Side-chain substitutions in a minibinder against a HEPN domain protein

The target is a HEPN domain protein from Bacillota.

Target sequence: MDLASAEHLLNMHPTPMEVICYHCQQSAEKYLKSYLVLRGKNPPKTHDLDELCKLCSETHDGFGKVADHCSDLTAYGVQTRYPMGLTLEERDTSQALNGARAIREFILALAAELAG

Starting minibinder: MSKREELVKELVELFKSYSSEERVEFASALEVYIEEASKKGKPLEEEIAKLIYDEIKKEMSPEELRELRNYEVKPEGYYQIYILMRRVWREIRQ

Co-folded model of the target and the binder:
Amino acid sequence: MDLASAEHLLNMHPTPMEVICYHCQQSAEKYLKSYLVLRGKNPPKTHDLDELCKLCSETHDGFGKVADHCSDLTAYGVQTRYPMGLTLEERDTSQALNGARAIREFILALAAELAG
Amino acid sequence: MSKREELVKELVELFKSYSSEERVEFASALEVYIEEASKKGKPLEEEIAKLIYDEIKKEMSPEELRELRNYEVKPEGYYQIYILMRRVWREIRQ
């Protein structure tokens, strides 16, 4: 699983921050797309988590709680280089993990609610 | 000095430390960020990005401003600025 991989990698030295953030984004993307499928929608082929979150919110009012997490994570799905010298820091990794966890828990709660 | 003013000042100092080519790429990426924030209906994020943009342009040479008009930022440059702006937004929101 993407999020389990990110959590395992956090213990490595040196910490592979870009890989961790990538897996966080992938986890969030898959949960959001899974929610759309659960609601009978065809998820678009995109890595843009703002777009996915907006689509999810059309069926449930609570996605405002995770919207900022989606915006935080969306760049990590496509970013491979840092031409102006920006490097990821521990705080970026922590925020990515927290966001991915929040999105996972939110989607799992909604899925449980729908199951009954 | 407000947290917003401190962060803007810090970003301007970072911008000033860049080479001419990096400054043009930074400004171009920020233009794209502003456009995307507007399209996505994020007026507060758009506002802070515009404030930063206005300040960094004061530090650009006429030659750099001319280059900016024709510059096409690559995805790598855009996403680097995107990540930076997300950090700024998180700090202001706290």

Every structure and binding outcome described here is a computed prediction rather than a measurement.

The starting design is the first baseline, and the first variant makes the substitutions E25→P, I81→T and R93→E. Binder E25 and I81 lie against target M84, while R93 forms a salt bridge with target D68. Computed binding goes down sharply. P25 and T81 lose hold of M84, and E93 puts a negative charge beside D68. Charge repulsion and a proline within a helix are both plausible causes.

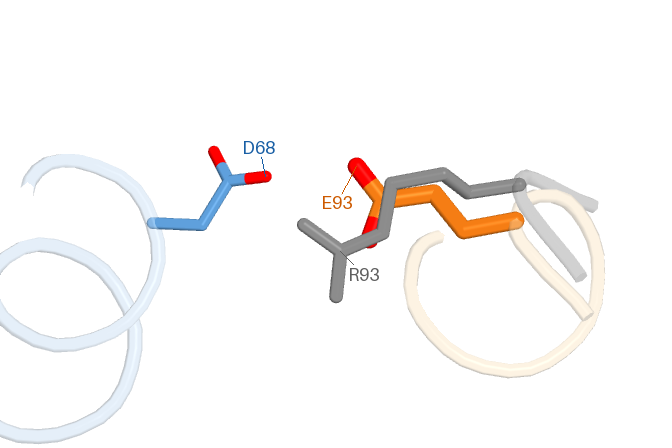
R93→E beside target D68, with the old side chain in gray, the new one in orange and the target in blue. Throughout, dashed lines are the polar contacts of just the one model drawn; the text counts only contacts that most of the models share.

Next come Y79→F, Q80→E and R86→M. Binder Y79 rests on target A75 and V78. Q80 touches target Y82, M84 and L86 and hydrogen-bonds to the M84 backbone. R86 bonds to the backbone of target D68, touches S71 and pairs with D72. The variant ranks far lower, and the model cannot place it reliably. Methionine cannot make arginine's polar bonds, which may matter, but no substitution is tested alone.

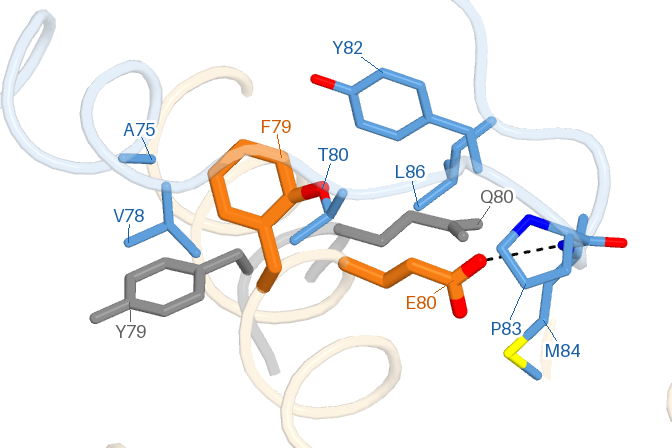
Q80→E and Y79→F, with target residues including A75, V78, Y82, M84 and L86.

Another variant pairs L84→F, at a binder leucine touching target L86, with R93→K, at the partner of target D68. Predicted affinity is much lower, and no dependable complex emerges. Lysine keeps the charge but has less reach, and phenylalanine adds bulk, so either could upset the fit.

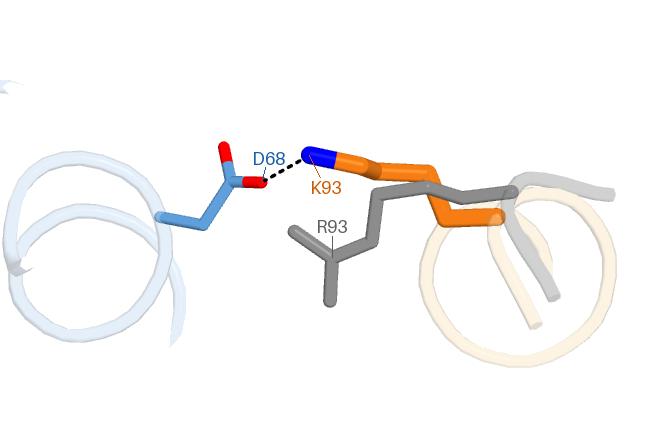
R93→K near target D68.

Y79→F, at the contact with target A75 and V78, now joins R90→L and R93→I. Binder R90 forms salt bridges with target D72 and D92 and touches Q95, while R93 pairs with D68. The predicted effect is strongly negative, leaving the binder's placement uncertain. Hydrophobic side chains cannot complement those aspartates, a likely cost, though the lost tyrosine hydroxyl may contribute.

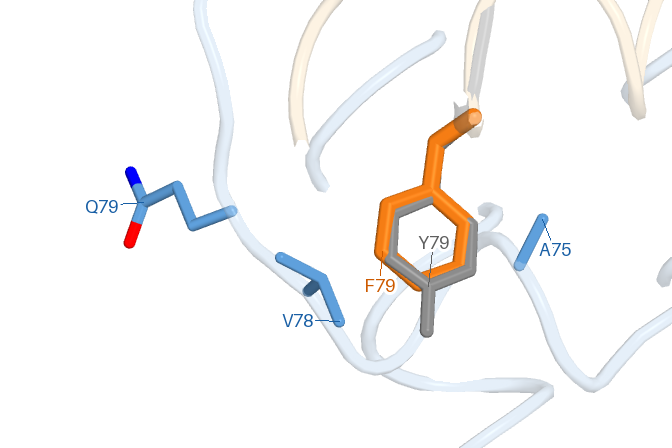
Y79→F with target A75, V78 and Q79.

The following variant combines Y79→N and R87→T. Binder Y79 covers target A75 and V78, and R87 bonds to the target T87 backbone and pairs with E89 and D92, close to the like-charged R91. Computed binding falls steeply, without a trustworthy structure to inspect. Both replacements are shorter, and probably give up ring packing and salt bridges together.

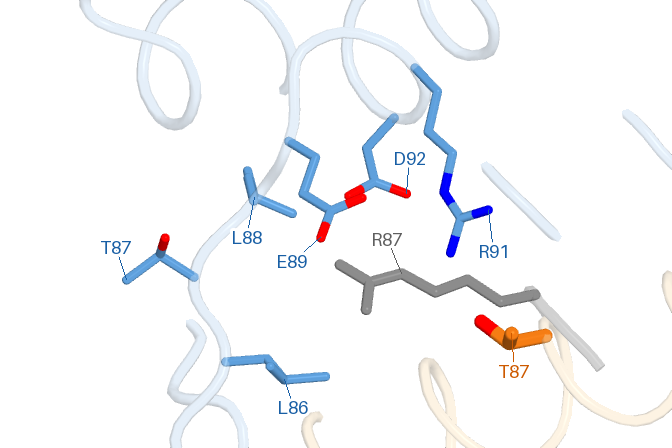
R87→T with target T87, E89, R91 and D92.

F26→L, E76→I and R93→K come next. Binder F26 touches target M84, E76 lies against R81 and P83, and R93 pairs with D68. Together they are predicted to be very harmful. L26 still reaches M84, K93 keeps the salt bridge, and I76 spreads across target T80 through P83. Elsewhere, binder Q80, I81 and I83 lose their packing on target Y82, M84 and A75, respectively, suggesting that the central helix sits less snugly.

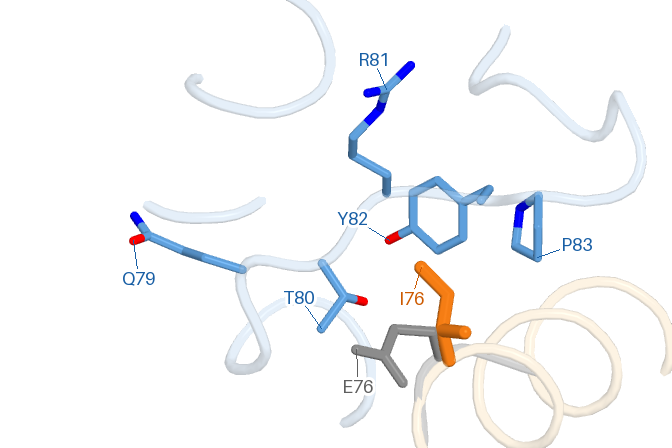
E76→I with target Q79, T80, R81, Y82 and P83.

E76→L changes only the binder glutamate beside target R81 and P83. This variant ranks far below the baseline. Leucine keeps P83 but trades R81 for V78 and Q79, and binder R86 stops packing against target D72. These shifts hardly explain so large a drop. Given the isoleucine result, this partly polar target loop may prefer a charged neighbor to a hydrophobic one.

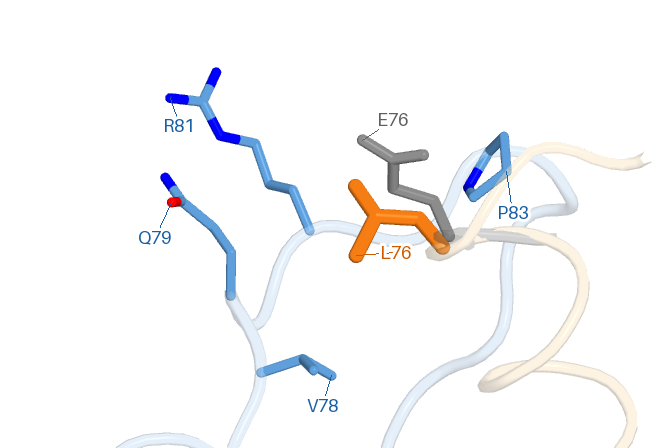
E76→L with target V78, Q79, R81 and P83.

The next pair is I81→R and I83→M. Binder I81 touches target M84, and I83 nestles among target A75, Y76, Y82, L86 and L88. Predicted affinity is far lower, and the model finds no convincing way to seat the binder. Compact isoleucines may suit these hydrophobic surfaces better than long, flexible side chains, though the two effects cannot be separated.

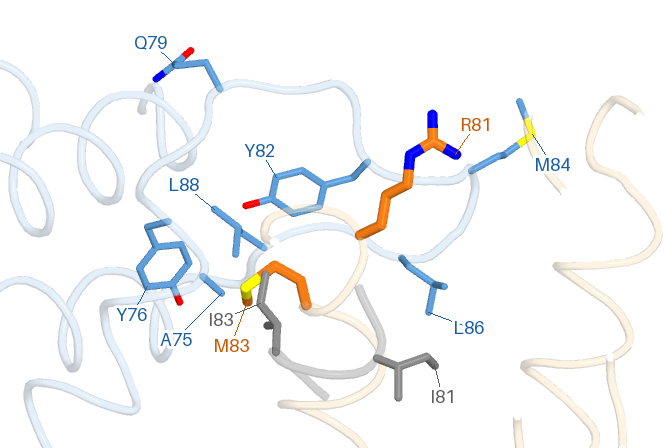
I83→M and I81→R, with target residues including A75, Y76, Y82, M84, L86 and L88.

W89→Y replaces a binder tryptophan that only grazes target D68. Computed binding goes up, and this variant becomes the baseline. The tyrosine both leans on D68 and hydrogen-bonds to it, although binder L84 loses contact with target L86. The likely advantage is a hydroxyl at the tip of the ring, well placed to donate a bond to the aspartate.

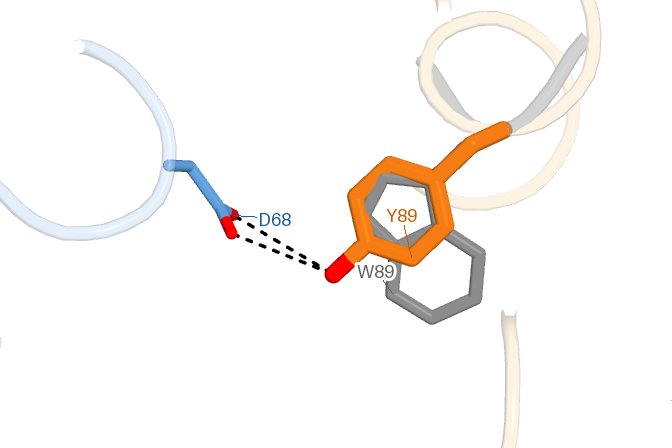
W89→Y beside target D68.

R86→N alters the binder arginine that bonds to the target D68 backbone, touches S71 and pairs with D72. Its predicted effect is strongly negative, with no reliable arrangement of the two chains. Asparagine is polar but short and neutral. Along with the earlier methionine variant, this suggests that the site needs arginine's combination of reach, charge and hydrogen bonding.

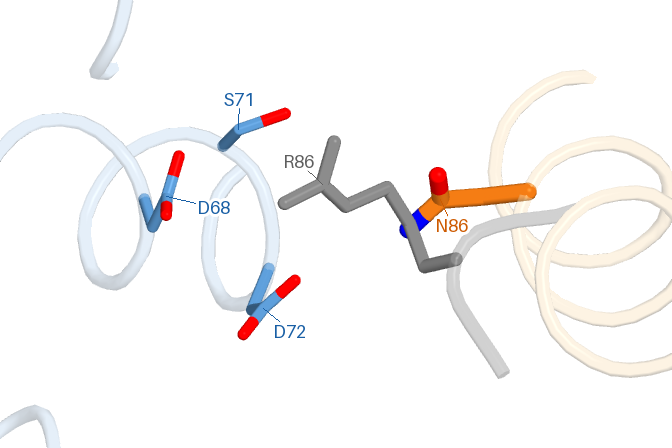
R86→N with target D68, S71 and D72.

L14→R is then combined with Q80→E. Binder L14 has no lasting target contact, while Q80 lies against target Y82, M84 and L86 and bonds to the M84 backbone. The variant ranks higher and is the new baseline. E80 keeps those contacts and extends its hydrogen bonding to the backbone of G85 and L86. R14 brushes the same residues, and binder L84 regains target L86. A carboxylate can accept bonds from a loop's backbone NH groups, which plausibly helps, though R14 may share the credit. The earlier drop with Q80→E therefore probably came from its companions.

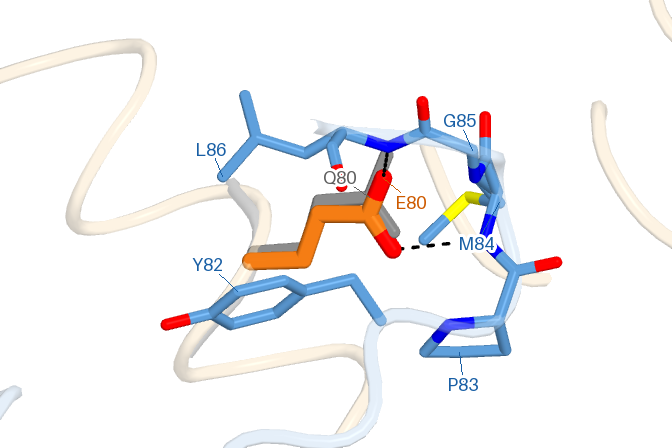
Q80→E with the target loop from Y82 to L86.

The next substitutions are E25→M, E31→K and G77→A. Binder E25 touches target M84, E31 makes no regular target contact, and G77 skims P83 and M84. Predicted affinity is about the same, so the baseline stays. M25 covers both P83 and M84, while K31 and A77 add no contact. Binder E76 picks up target Q79 and I83 picks up L88, but Y18 loses M84, so gains and losses may cancel.

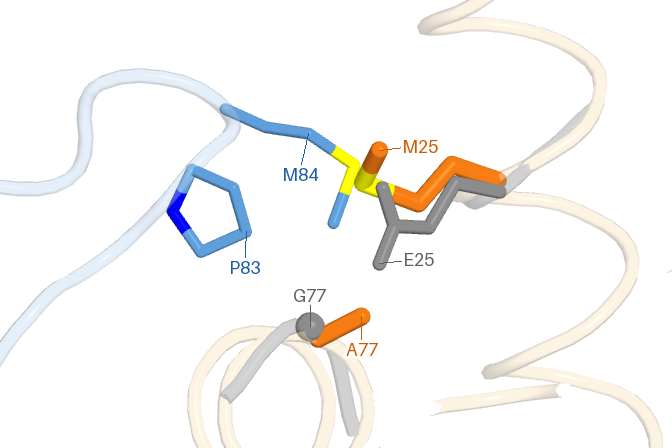
E25→M and G77→A with target P83 and M84.

E25→T, Y89→R and R93→L follow. Binder E25 rests on target M84, while Y89 hydrogen-bonds to target D68 and R93 forms a salt bridge with it. Computed binding goes down a long way, and the binding position becomes unclear. Both existing partners of D68 are replaced, and an arginine at 89 may be unable to stand in for them. The shorter threonine could also play a part.

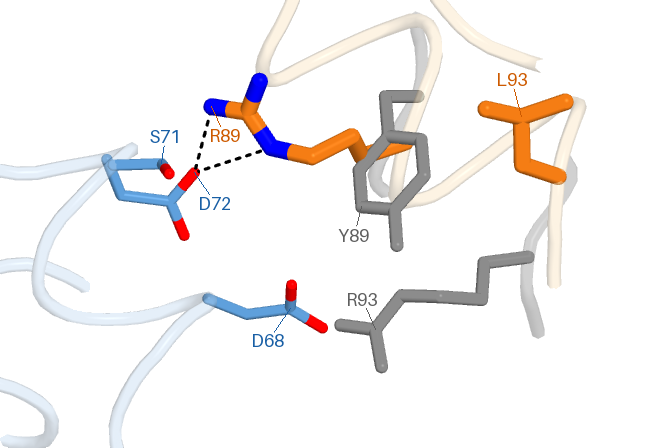
Y89→R and R93→L with target D68, S71 and D72.

E25→M, at the contact with target M84, is now tried with L30→V and I92→V, two binder positions that do not consistently touch the target. The combination is predicted to be helpful and becomes the baseline. M25 again covers P83 and M84, and neither valine engages the target. Binder E80 gains packing on P83 and I83 on L88, while R86 loses packing on D72. Methionine suits this hydrophobic patch, but it brought no net gain with its earlier companions, so the valines may contribute by adjusting how the helices sit.

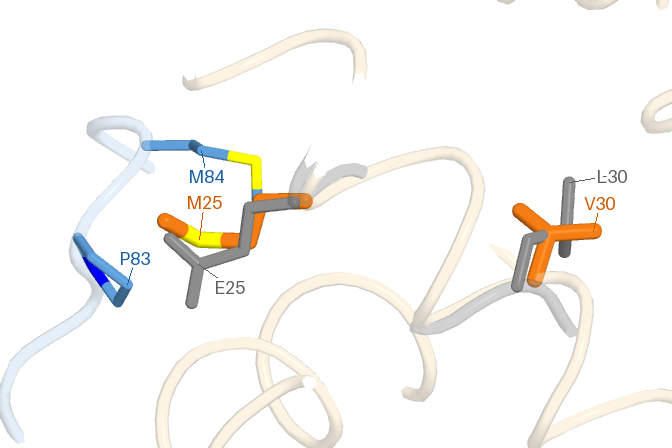
E25→M and L30→V with target P83 and M84.

Y82→F and R87→W are tested together. Binder Y82 bonds to the target S71 backbone and lies against S71, T74 and A75. R87 bonds to the target T87 backbone and pairs with E89 and D92. This variant ranks much lower. F82 merely grazes A75, and W87 rests on R91 with none of arginine's bonds. Binder R86 recovers packing on target D72, but I83 loses L88 and Y89 loses D68. Removing these polar anchors seems to loosen the surrounding helix too.

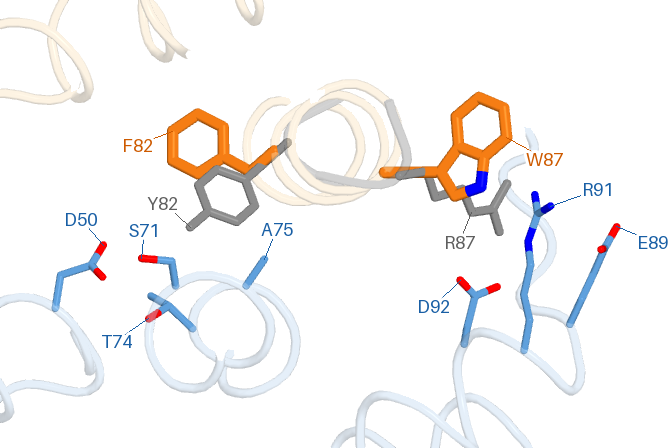
R87→W and Y82→F, with target residues including S71, T74, A75, E89, R91 and D92.

E31→K and G77→A return alongside I81→V. Binder E31 has no stable target contact, G77 lightly touches target P83 and M84, and I81 lies against M84. The set is predicted to be harmless but no better, and is not carried forward. K31 and A77 again add no contact, and V81 only just reaches M84. Binder E76 gains target T80 while E80 loses P83. A slightly smaller hydrophobic residue appears tolerable at 81, at least in this combination.

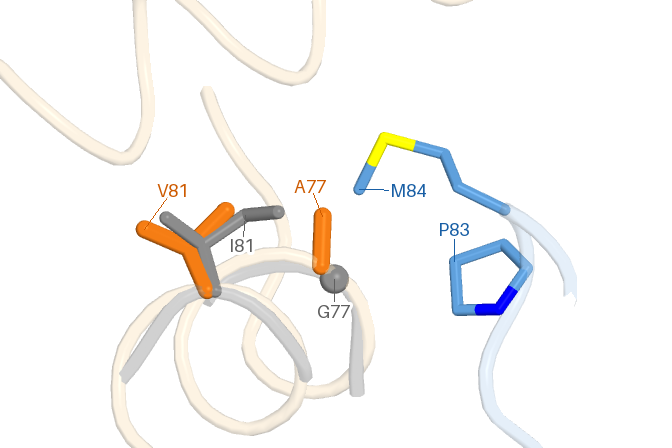
G77→A and I81→V with target P83 and M84.

The best design overall carries L14→R, E25→M, L30→V, Q80→E, W89→Y and I92→V. It ranks far higher than the starting design, and its interface is predicted with confidence.

Final minibinder: MSKREELVKELVERFKSYSSEERVMFASAVEVYIEEASKKGKPLEEEIAKLIYDEIKKEMSPEELRELRNYEVKPEGYYEIYILMRRVYREVRQ

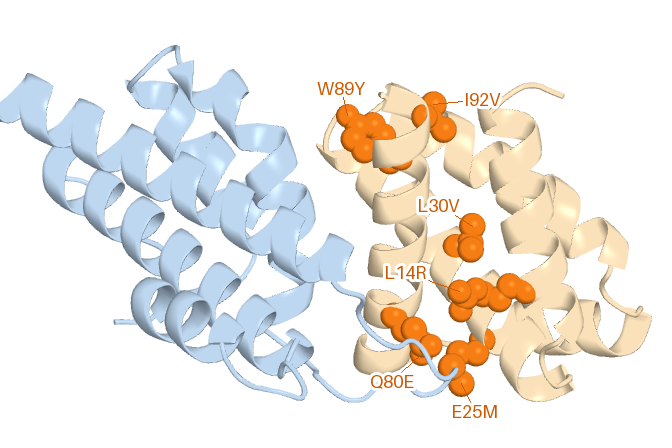
The final complex, with the target in pale blue, the binder in pale orange and the side chains that differ from the start as orange spheres.

Against this target, the predictions favor a binder helix with a hydrophobic center and well-placed polar anchors. Binder I83 fits among target A75, Y76, Y82, L86 and L88, with Y79 covering A75 and V78 and L84 touching L86. Target M84 is surrounded by binder Y18, E22, M25, F26 and I81. The backbone of the same target loop suits a hydrogen-bond acceptor such as glutamate at binder position 80, and glutamate is also preferred at 76.

The target's acidic surface favors long, positive side chains: binder R86 for D72, R87 for E89 and D92, R90 for D72 and D92, and R93 for D68, with K40 and K42 serving D50. Tyrosines at binder positions 82 and 89 add hydrogen bonds to the target S71 backbone and to D68. The predictions argue against shortening or neutralizing those arginines, adding negative charge near D68, removing the tyrosine hydroxyls or putting a branched hydrophobic residue at 76. The evidence is clearest at binder positions 76, 86 and 89, where substitutions are tested alone. Elsewhere it rests on combinations and modelled contacts.